# Shaping an antibody Fv against Acinetobacter TrfB

The starting design is an antibody Fv that sits with its VH loops against a loop and the adjoining helix of its target, a TrfB transcriptional repressor domain-containing protein from Acinetobacter.

Target sequence: MAGKSIYPNAITSEQWDDLLPCLDSMLDRTKTYCKEVLVNGKSVAEVAKKYDLQRQVVNKSVSKVYAIFSKKNAGKKDWVKLTIFVPKNVAQEILEIEKREHQSIGLNKSM

Starting design: VH: QVQLVQSGAEVKKPGASVKVSCKASGYTFTLYEMHWVRQAPGQGLEWMGYIFAGLGTTKYNEKFKGKATMTSDTSASTAYMELSSLRSDDTAVYYCARTTLTSHSLLYWGQGTTVTVSS VL: DIVMTQSPSTLSASVGDRVTITCKASQSVSDGLAWYQQKPGKAPKLLISDADNLQSGVPSRFSGSGSGTEFTLTISSLQPDDFATYFCQQTKYFPFTFGQGTKLEIK

Predicted structure:
């Protein structure tokens, strides 16, 4: 029953690192096998066998992590990551715009 | 069968250090947290921290940072805890313990290592 | 740190009695609560994980209940082998603190 993850939007390694503080109280073994599925594309069956778990238990943990990931980014459905070279003063303007857009997400939650 | 076998009793003088070992068998050492718990004479249990050999990560109770150092040797399936700058109030039984499959509850315990610090 | 308070500190009972030990957390730990039994000179033994999950090989007269801040361990009909000290431990937030213990003695 080996195969690749069926999650259509697997979490990137960088997104995983940003997510870790939200997972603080999880067992390290749980974080490890969730990363193997969500980041590295390992199958649930392969991971379940490795960690002596039922596939159902692995699926629940992976789904919980993905739900936390999705909620963390809920107000950012159409957001993209930019990697660009710009003059220093332009970078300050871009960071100001980013800060303002983050604040508008907070105001919308209040409404 | 899961077994955790700890090193033998130690008698130390104040200021010395001690390294307690916990040899694991019957499971894949790198896939579980190994916790350390102490029990002073006539007192309750106190959680000290854990090591997860699979990631090389440690988590310490703040009370024991600087006192305890947790390490492991994966090739020997052995966890270690070193206590430094020993004082008389470090006298206790020290246990290693492995978690359940799904929680931080401690299912398998070593037999304990008595560390006595006296002048 | 989450303070775990057990009551009573000492409990005297007879074989056949129903016994209840309470553990209170200073803040919610959801179902992250374990119960241990310890006999003199021995390592603790896990009885119950996740508030009510009885471990394999533990007699069915032991049961756990509760969530949030208040938890109970119940022994439905006390047996001679049950005289020991019992500890709760919260397992949700670092550091994973224990209660001070309840010594269960023969009356």

All structures and outcomes described here are computed predictions, and none comes from an experiment. Binder residues are marked VH or VL and numbered sequentially along each chain.

VH Y50 and T57 hydrogen-bond to target D28, while VH E33 bonds to its backbone and VH F52 lies against target D28 and R29. VH T99 and H104 meet target L27, and VH K59 forms a salt bridge with target D24. VH L31, Y32 and L101 gather around target R29. Each round makes one or more replacements in the best design so far, called the working design.

## Round 1: VH H104Q

Would VH H104Q be a step backward for this binder?

Prediction: No, a step forward. Glutamine keeps histidine's hydrogen bond to the target S25 backbone and its contact with L27, but gives up M26. VL K92 gains a backbone hydrogen bond to target S25, and VL F94 and F96 settle against the same serine. The slimmer, more flexible side chain may let VL move closer. VH H104Q joins the working design.

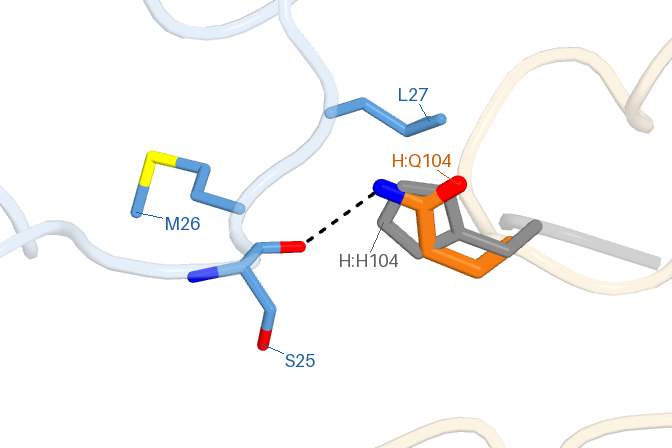
VH H104Q beside target S25, M26 and L27, with the old side chain gray, the new one orange and target residues blue. These views use one predicted model apiece and draw its polar contacts as dashes; only those that persist from model to model count as bonds in the text.

## Round 2: VH F52H + VH L101W

How would binding shift if the binder took on VH F52H + VH L101W?

Prediction: It would likely weaken sharply. In the working design, VH F52 rests on target D28 and R29, while VH L101 touches target L53 and makes a backbone hydrogen bond to R29. The variant has no reliable bound pose. Either the more polar histidine or the bulkier tryptophan could be responsible, and neither is kept.

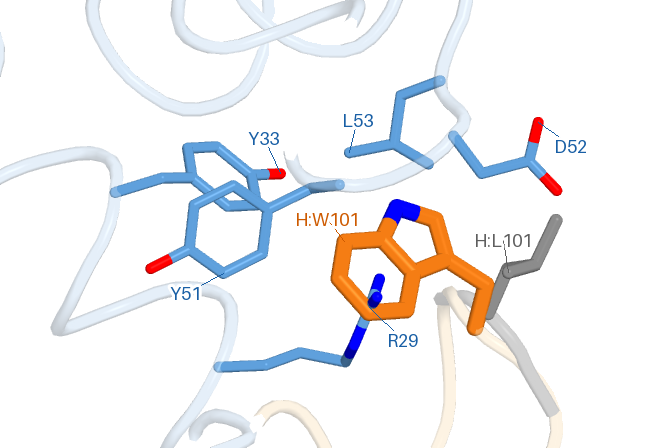
VH L101W, overlaid on the earlier design's pose, with target R29, Y33, Y51, D52 and L53.

## Round 3: VL K92L

I only have budget for variants that improve binding. Does VL K92L qualify?

Prediction: It doesn't; binding goes down. The backbone hydrogen bond to target S25 disappears, and leucine only grazes that residue. VH contacts rearrange too: VH Y50 and Q104 gain contacts with target L27, while VH T99 loses it and VH L101 loses its bond to target R29. Leucine has the same backbone groups as lysine, so the effect is probably indirect, perhaps a shifted loop. Lysine stays.

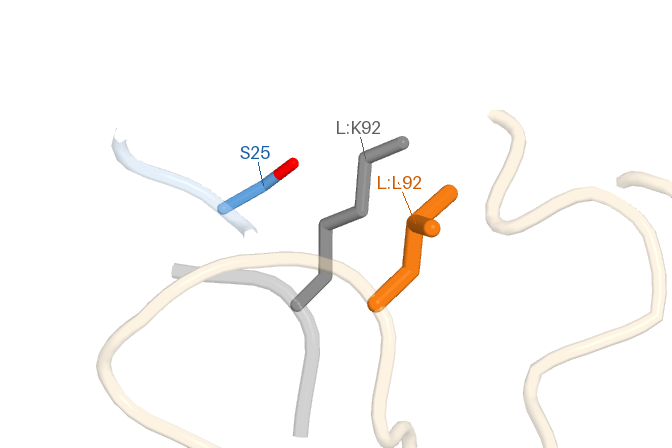
VL K92L next to target S25.

## Round 4: VH F52P + VH T57Y

What is the expected outcome of VH F52P + VH T57Y relative to the working design?

Prediction: Binding is likely to be severely impaired. VH F52 covers target D28 and R29, and VH T57 hydrogen-bonds to D28. With both replaced, the binder cannot be placed with confidence. Proline removes the aromatic surface and tyrosine carries its hydroxyl much farther out, so either might spoil the fit. The pair is dropped.

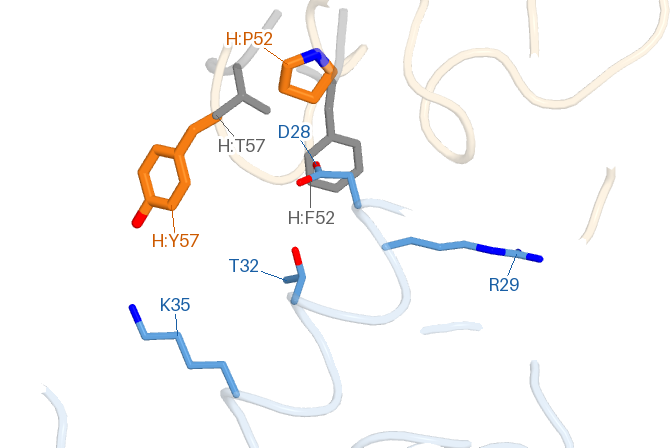
VH F52P + VH T57Y with target D28, R29, T32 and K35.

## Round 5: VH T99V + VH Q104F

Would VH T99V + VH Q104F set this binder back?

Prediction: Yes, binding worsens. Valine touches target L27 as threonine does. Phenylalanine lies against target M26 and L27 but cannot make glutamine's hydrogen bond to the S25 backbone, and VL K92, F94 and F96 all lose their hold on that serine. A ring at VH 104 may keep VL away, although this round cannot separate the two replacements. Both are discarded.

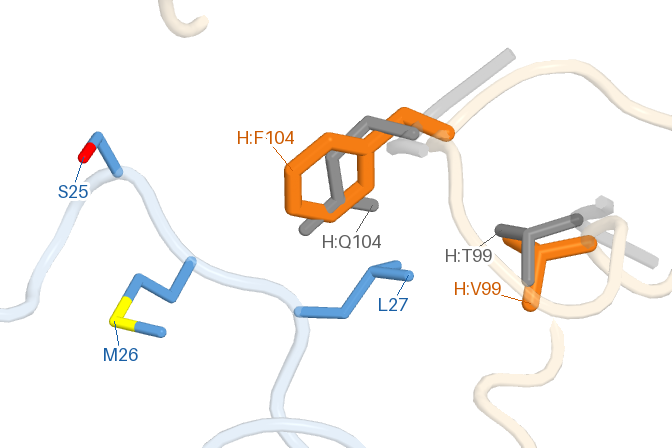
VH T99V + VH Q104F with target S25, M26 and L27.

## Round 6: VL F96H

How would binding to the target change with VL F96H?

Prediction: It would likely become much weaker. Phenylalanine here leans on target S25, whereas the histidine variant yields no trustworthy pose. A smaller, more polar ring may give poorer support in this spot, which in antibodies usually lies near the junction of VH and VL. Phenylalanine remains.

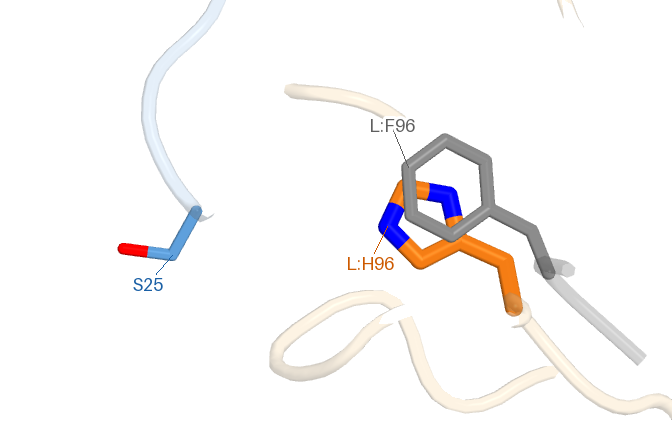
VL F96H beside target S25.

## Round 7: VH Y50R

If I can only afford variants that improve binding, does VH Y50R qualify?

Prediction: It doesn't; binding drops steeply. Tyrosine both hydrogen-bonds to target D28 and presses against it. Arginine might seem a natural partner for an aspartate, yet no convincing complex emerges. The shape of the ring and the placement of its hydroxyl probably matter more here than opposite charge. Tyrosine is retained.

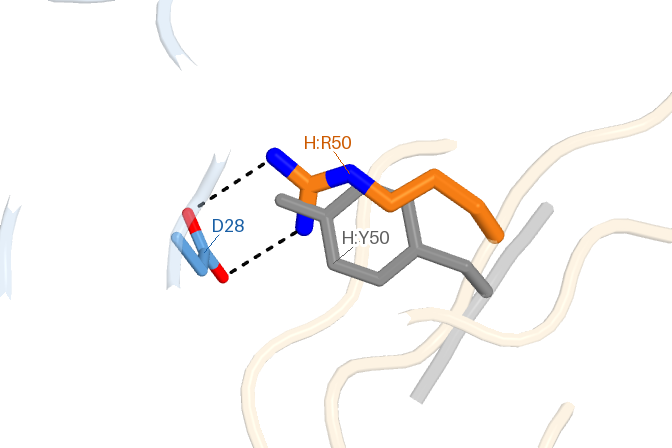
VH Y50R beside target D28.

## Round 8: VH T99V

How is VH T99V alone expected to compare with the working design?

Prediction: Binding is likely impaired. Both residues touch target L27, so the contacts do not explain the loss. Valine is about the same size but lacks the hydroxyl, which may have a structural role. This replacement could therefore account for some of the decline in round 5. Threonine stays.

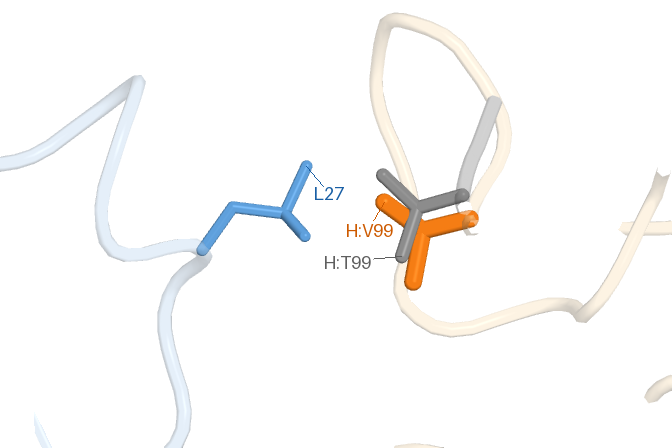
VH T99V next to target L27.

## Round 9: VH F52D

Would VH F52D be a step backward?

Prediction: Yes, binding worsens greatly. The ring spanning target D28 and R29 is gone, and the pose becomes uncertain. Aspartate could in principle pair with R29, but it also brings negative charge near D28. Together with rounds 2 and 4, this suggests that the position needs a broad nonpolar face. The working design is unchanged.

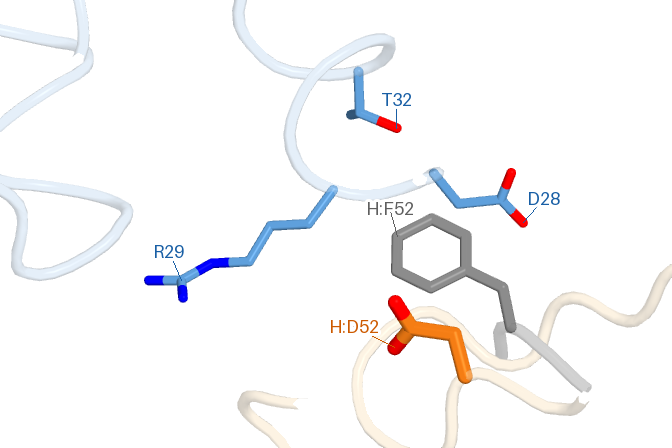
VH F52D with target D28, R29 and T32.

## Round 10: VH L31D + VL Y93K

How would binding shift if the binder took on VH L31D + VL Y93K?

Prediction: It would probably strengthen. VH L31 makes a backbone hydrogen bond to target R29 and touches Y51; aspartate instead lies against R29 and forms a salt bridge with it. VL 93 stays peripheral, brushing target S25 before and D24 after.

VH Q104 moves its hydrogen bonding from the target S25 backbone to those of D24 and M26 and now rests against S25, while VH Y32 and L101 lose contacts with target R29. The salt bridge is a plausible source of the gain, but neither replacement is tested alone. Both enter the working design.

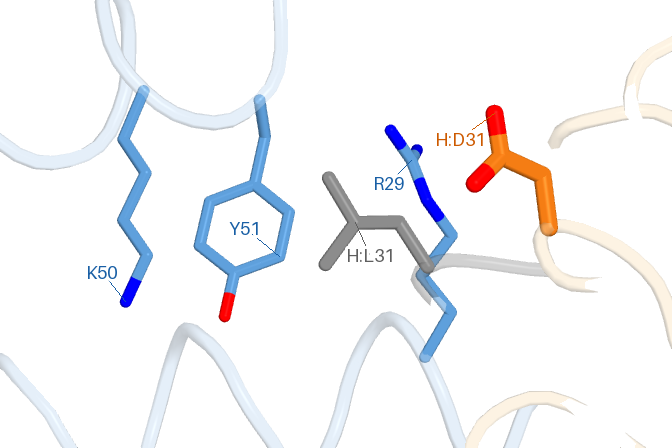
VH L31D with target R29, K50 and Y51.

## Round 11: VL K92L

My budget covers only improved binders. Does VL K92L qualify in the updated working design?

Prediction: It doesn't; binding falls a long way. VL K92 and target S25 share a backbone-to-backbone hydrogen bond, and with leucine no dependable pose is found. As in round 3, the side chain may influence how the loop presents its backbone. Lysine is kept.

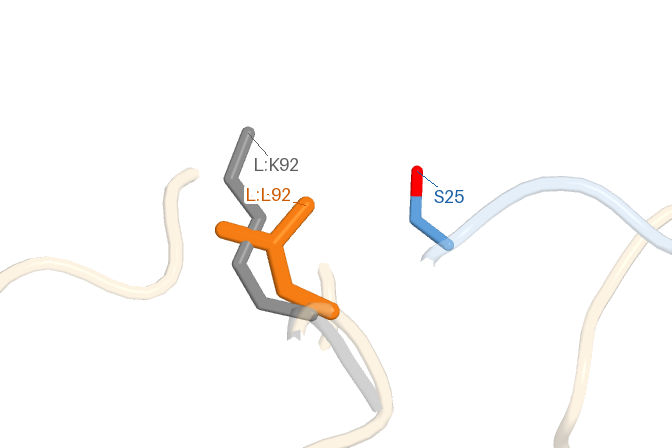
VL K92L, overlaid on the earlier design's pose, with target S25.

## Round 12: VH E33I

What binding outcome is expected for VH E33I against the working design?

Prediction: Likely much impaired. Glutamate touches target L27 and hydrogen-bonds to the D28 backbone, though it puts two negative charges close together. Isoleucine removes that repulsion, yet the complex can no longer be modelled confidently. Losing a side chain that can hydrogen-bond seems to cost more than neutrality gains. The replacement is set aside.

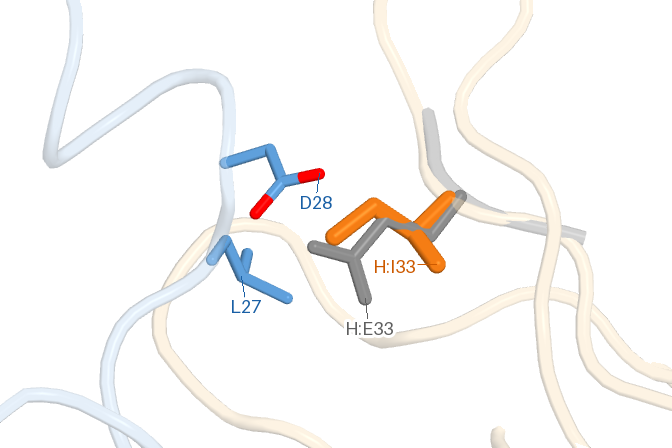
VH E33I, overlaid on the earlier design's pose, with target L27 and D28.

## Round 13: VL F96Y

Would the binder lose ground with VL F96Y?

Prediction: Yes, binding worsens. At this stage phenylalanine only skims target D24. Tyrosine adds a hydrogen bond to that residue's backbone, but VH Q104 loses its packing against target S25. The new bond may not repay the cost of accommodating a polar group here. Phenylalanine stays.

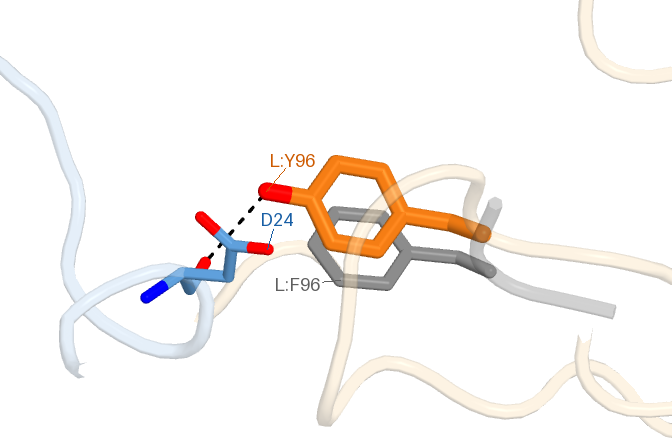
VL F96Y beside target D24.

## Round 14: VH E33N

How would binding to the target respond to VH E33N?

Prediction: It would probably strengthen. Asparagine preserves the hydrogen bond to the target D28 backbone, adds one to its side chain, and packs against D28 in place of L27. A neutral amide can donate a hydrogen bond to the carboxylate that glutamate repels. Unlike isoleucine, it removes the charge while staying polar, which likely explains the difference. VH E33N is carried forward.

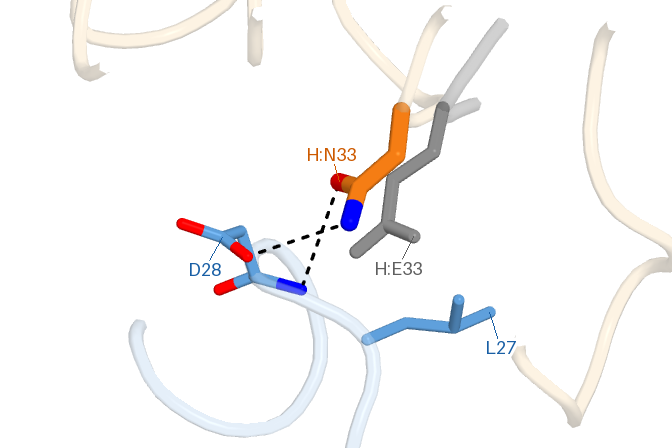
VH E33N with target L27 and D28.

## Round 15: VL F94V + VL F96L

I can only pay for gains in binding. Does VL F94V + VL F96L make the cut?

Prediction: It doesn't; binding goes down. Both phenylalanines now rest against target D24. Valine preserves that contact and the backbone hydrogen bond at VL 94, but leucine at VL 96 has no lasting contact with the target. The smaller side chains may fill the space less well, though their separate effects are unknown. Neither is adopted.

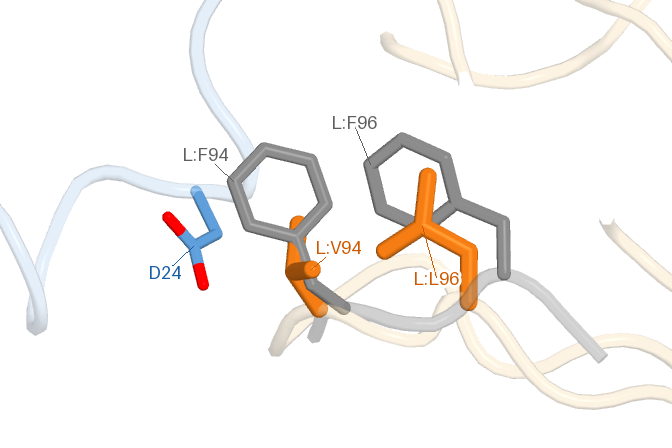
VL F94V + VL F96L beside target D24.

## Round 16: VH T99Y

How should VH T99Y fare relative to the working design?

Prediction: Binding is likely to be heavily impaired. Threonine fits against target L27, while the tyrosine variant has no credible placement. The large ring may simply lack room. Since valine also falls short, the position appears to prefer a side chain that is both small and polar. Threonine remains.

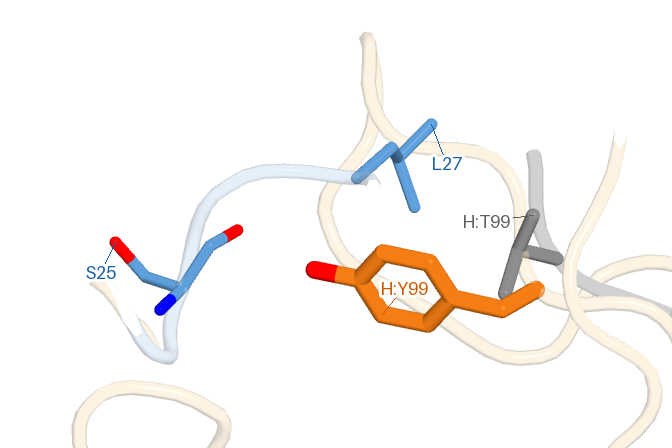
VH T99Y, overlaid on the earlier design's pose, with target S25 and L27.

## Round 17: VH N33L

Would VH N33L be a step backward for this binder?

Prediction: Yes, a large one. Leucine is close to asparagine in size, but its side chain cannot make the hydrogen bonds to target D28, and the binding pose is left unresolved. This echoes isoleucine and points to a need for polar contacts here. Asparagine is retained.

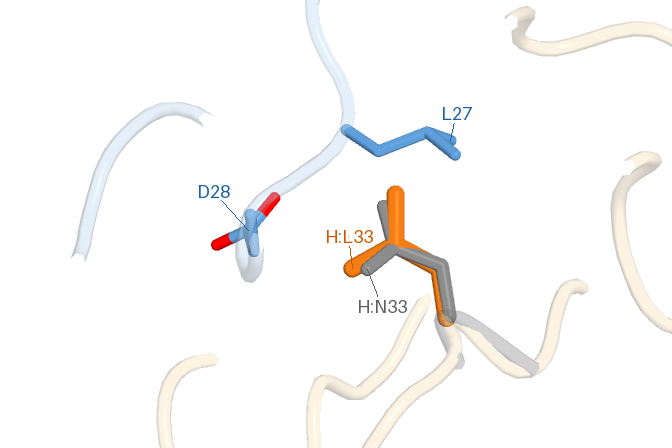
VH N33L, overlaid on the earlier design's pose, with target L27 and D28.

## Round 18: VH N33E + VH Q104W

How would binding shift with VH N33E + VH Q104W?

Prediction: It would likely weaken a great deal. Glutamate keeps the bond to the target D28 backbone but trades the side-chain bond for like-charge proximity. Tryptophan lies on target M26 and L27 without glutamine's bonds to the D24 and M26 backbones.

VH D31 and T99 lose packing on target R29 and L27, respectively, and VL F94 loses its bond to target D24. New contacts from VH Y32 to target R29 and from VH L101 to target L53 apparently do not compensate. Both replacements may contribute, and neither is kept.

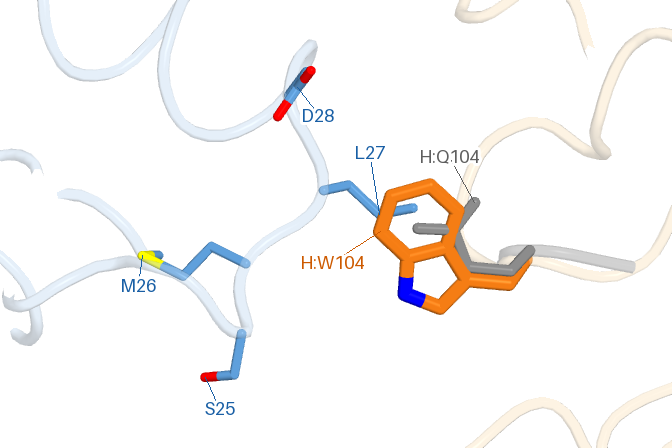
VH Q104W, with the old binder overlaid on the new pose, beside target S25, M26, L27 and D28.

## The final design

The best design overall is the one from round 14, carrying VH L31D + VH E33N + VH H104Q + VL Y93K. It is predicted to bind far better than the starting design, and its interface is modelled with moderate confidence.

Final design: VH: QVQLVQSGAEVKKPGASVKVSCKASGYTFTDYNMHWVRQAPGQGLEWMGYIFAGLGTTKYNEKFKGKATMTSDTSASTAYMELSSLRSDDTAVYYCARTTLTSQSLLYWGQGTTVTVSS VL: DIVMTQSPSTLSASVGDRVTITCKASQSVSDGLAWYQQKPGKAPKLLISDADNLQSGVPSRFSGSGSGTEFTLTISSLQPDDFATYFCQQTKKFPFTFGQGTKLEIK

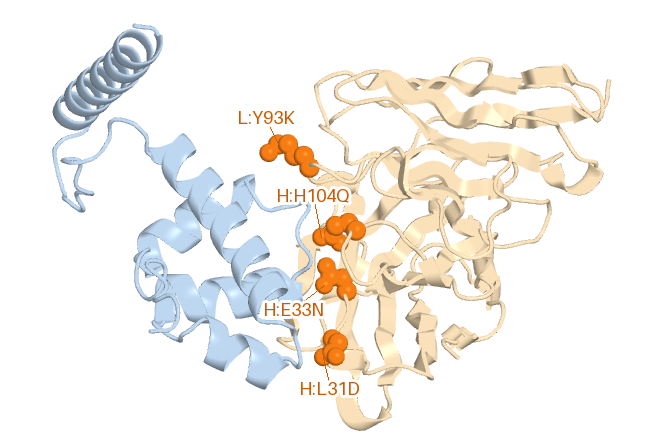
The whole final complex, with the target pale blue, the binder pale orange and side chains that differ from the start as orange spheres.

## What does this target want from a binder?

The predictions favor neutral hydrogen-bonding side chains around target D28, supplied by VH N33, Y50 and T57, with the aromatic face of VH F52 across D28 and R29. Negative charge appears well placed at VH 31, where it pairs with target R29, although that gain is seen only together with VL Y93K.

Along target D24 to L27, they favor a flexible amide at VH 104 that bonds to the backbone, a small polar threonine at VH 99 against L27, and phenylalanines at VL 94 and 96 against D24, with firmer evidence for VL 96. Lysine is preferred to leucine at VL 92, though it is not among the final design's main contacts.

The predictions disfavor aliphatic or acidic residues at VH 33, arginine at VH 50, valine or tyrosine at VH 99, and loss of phenylalanine at VH 52 or VL 96. Large rings at VH 104 also look unfavorable, but appear only in paired replacements. An extra hydrogen bond or an opposite charge seems to help only when the surrounding fit survives.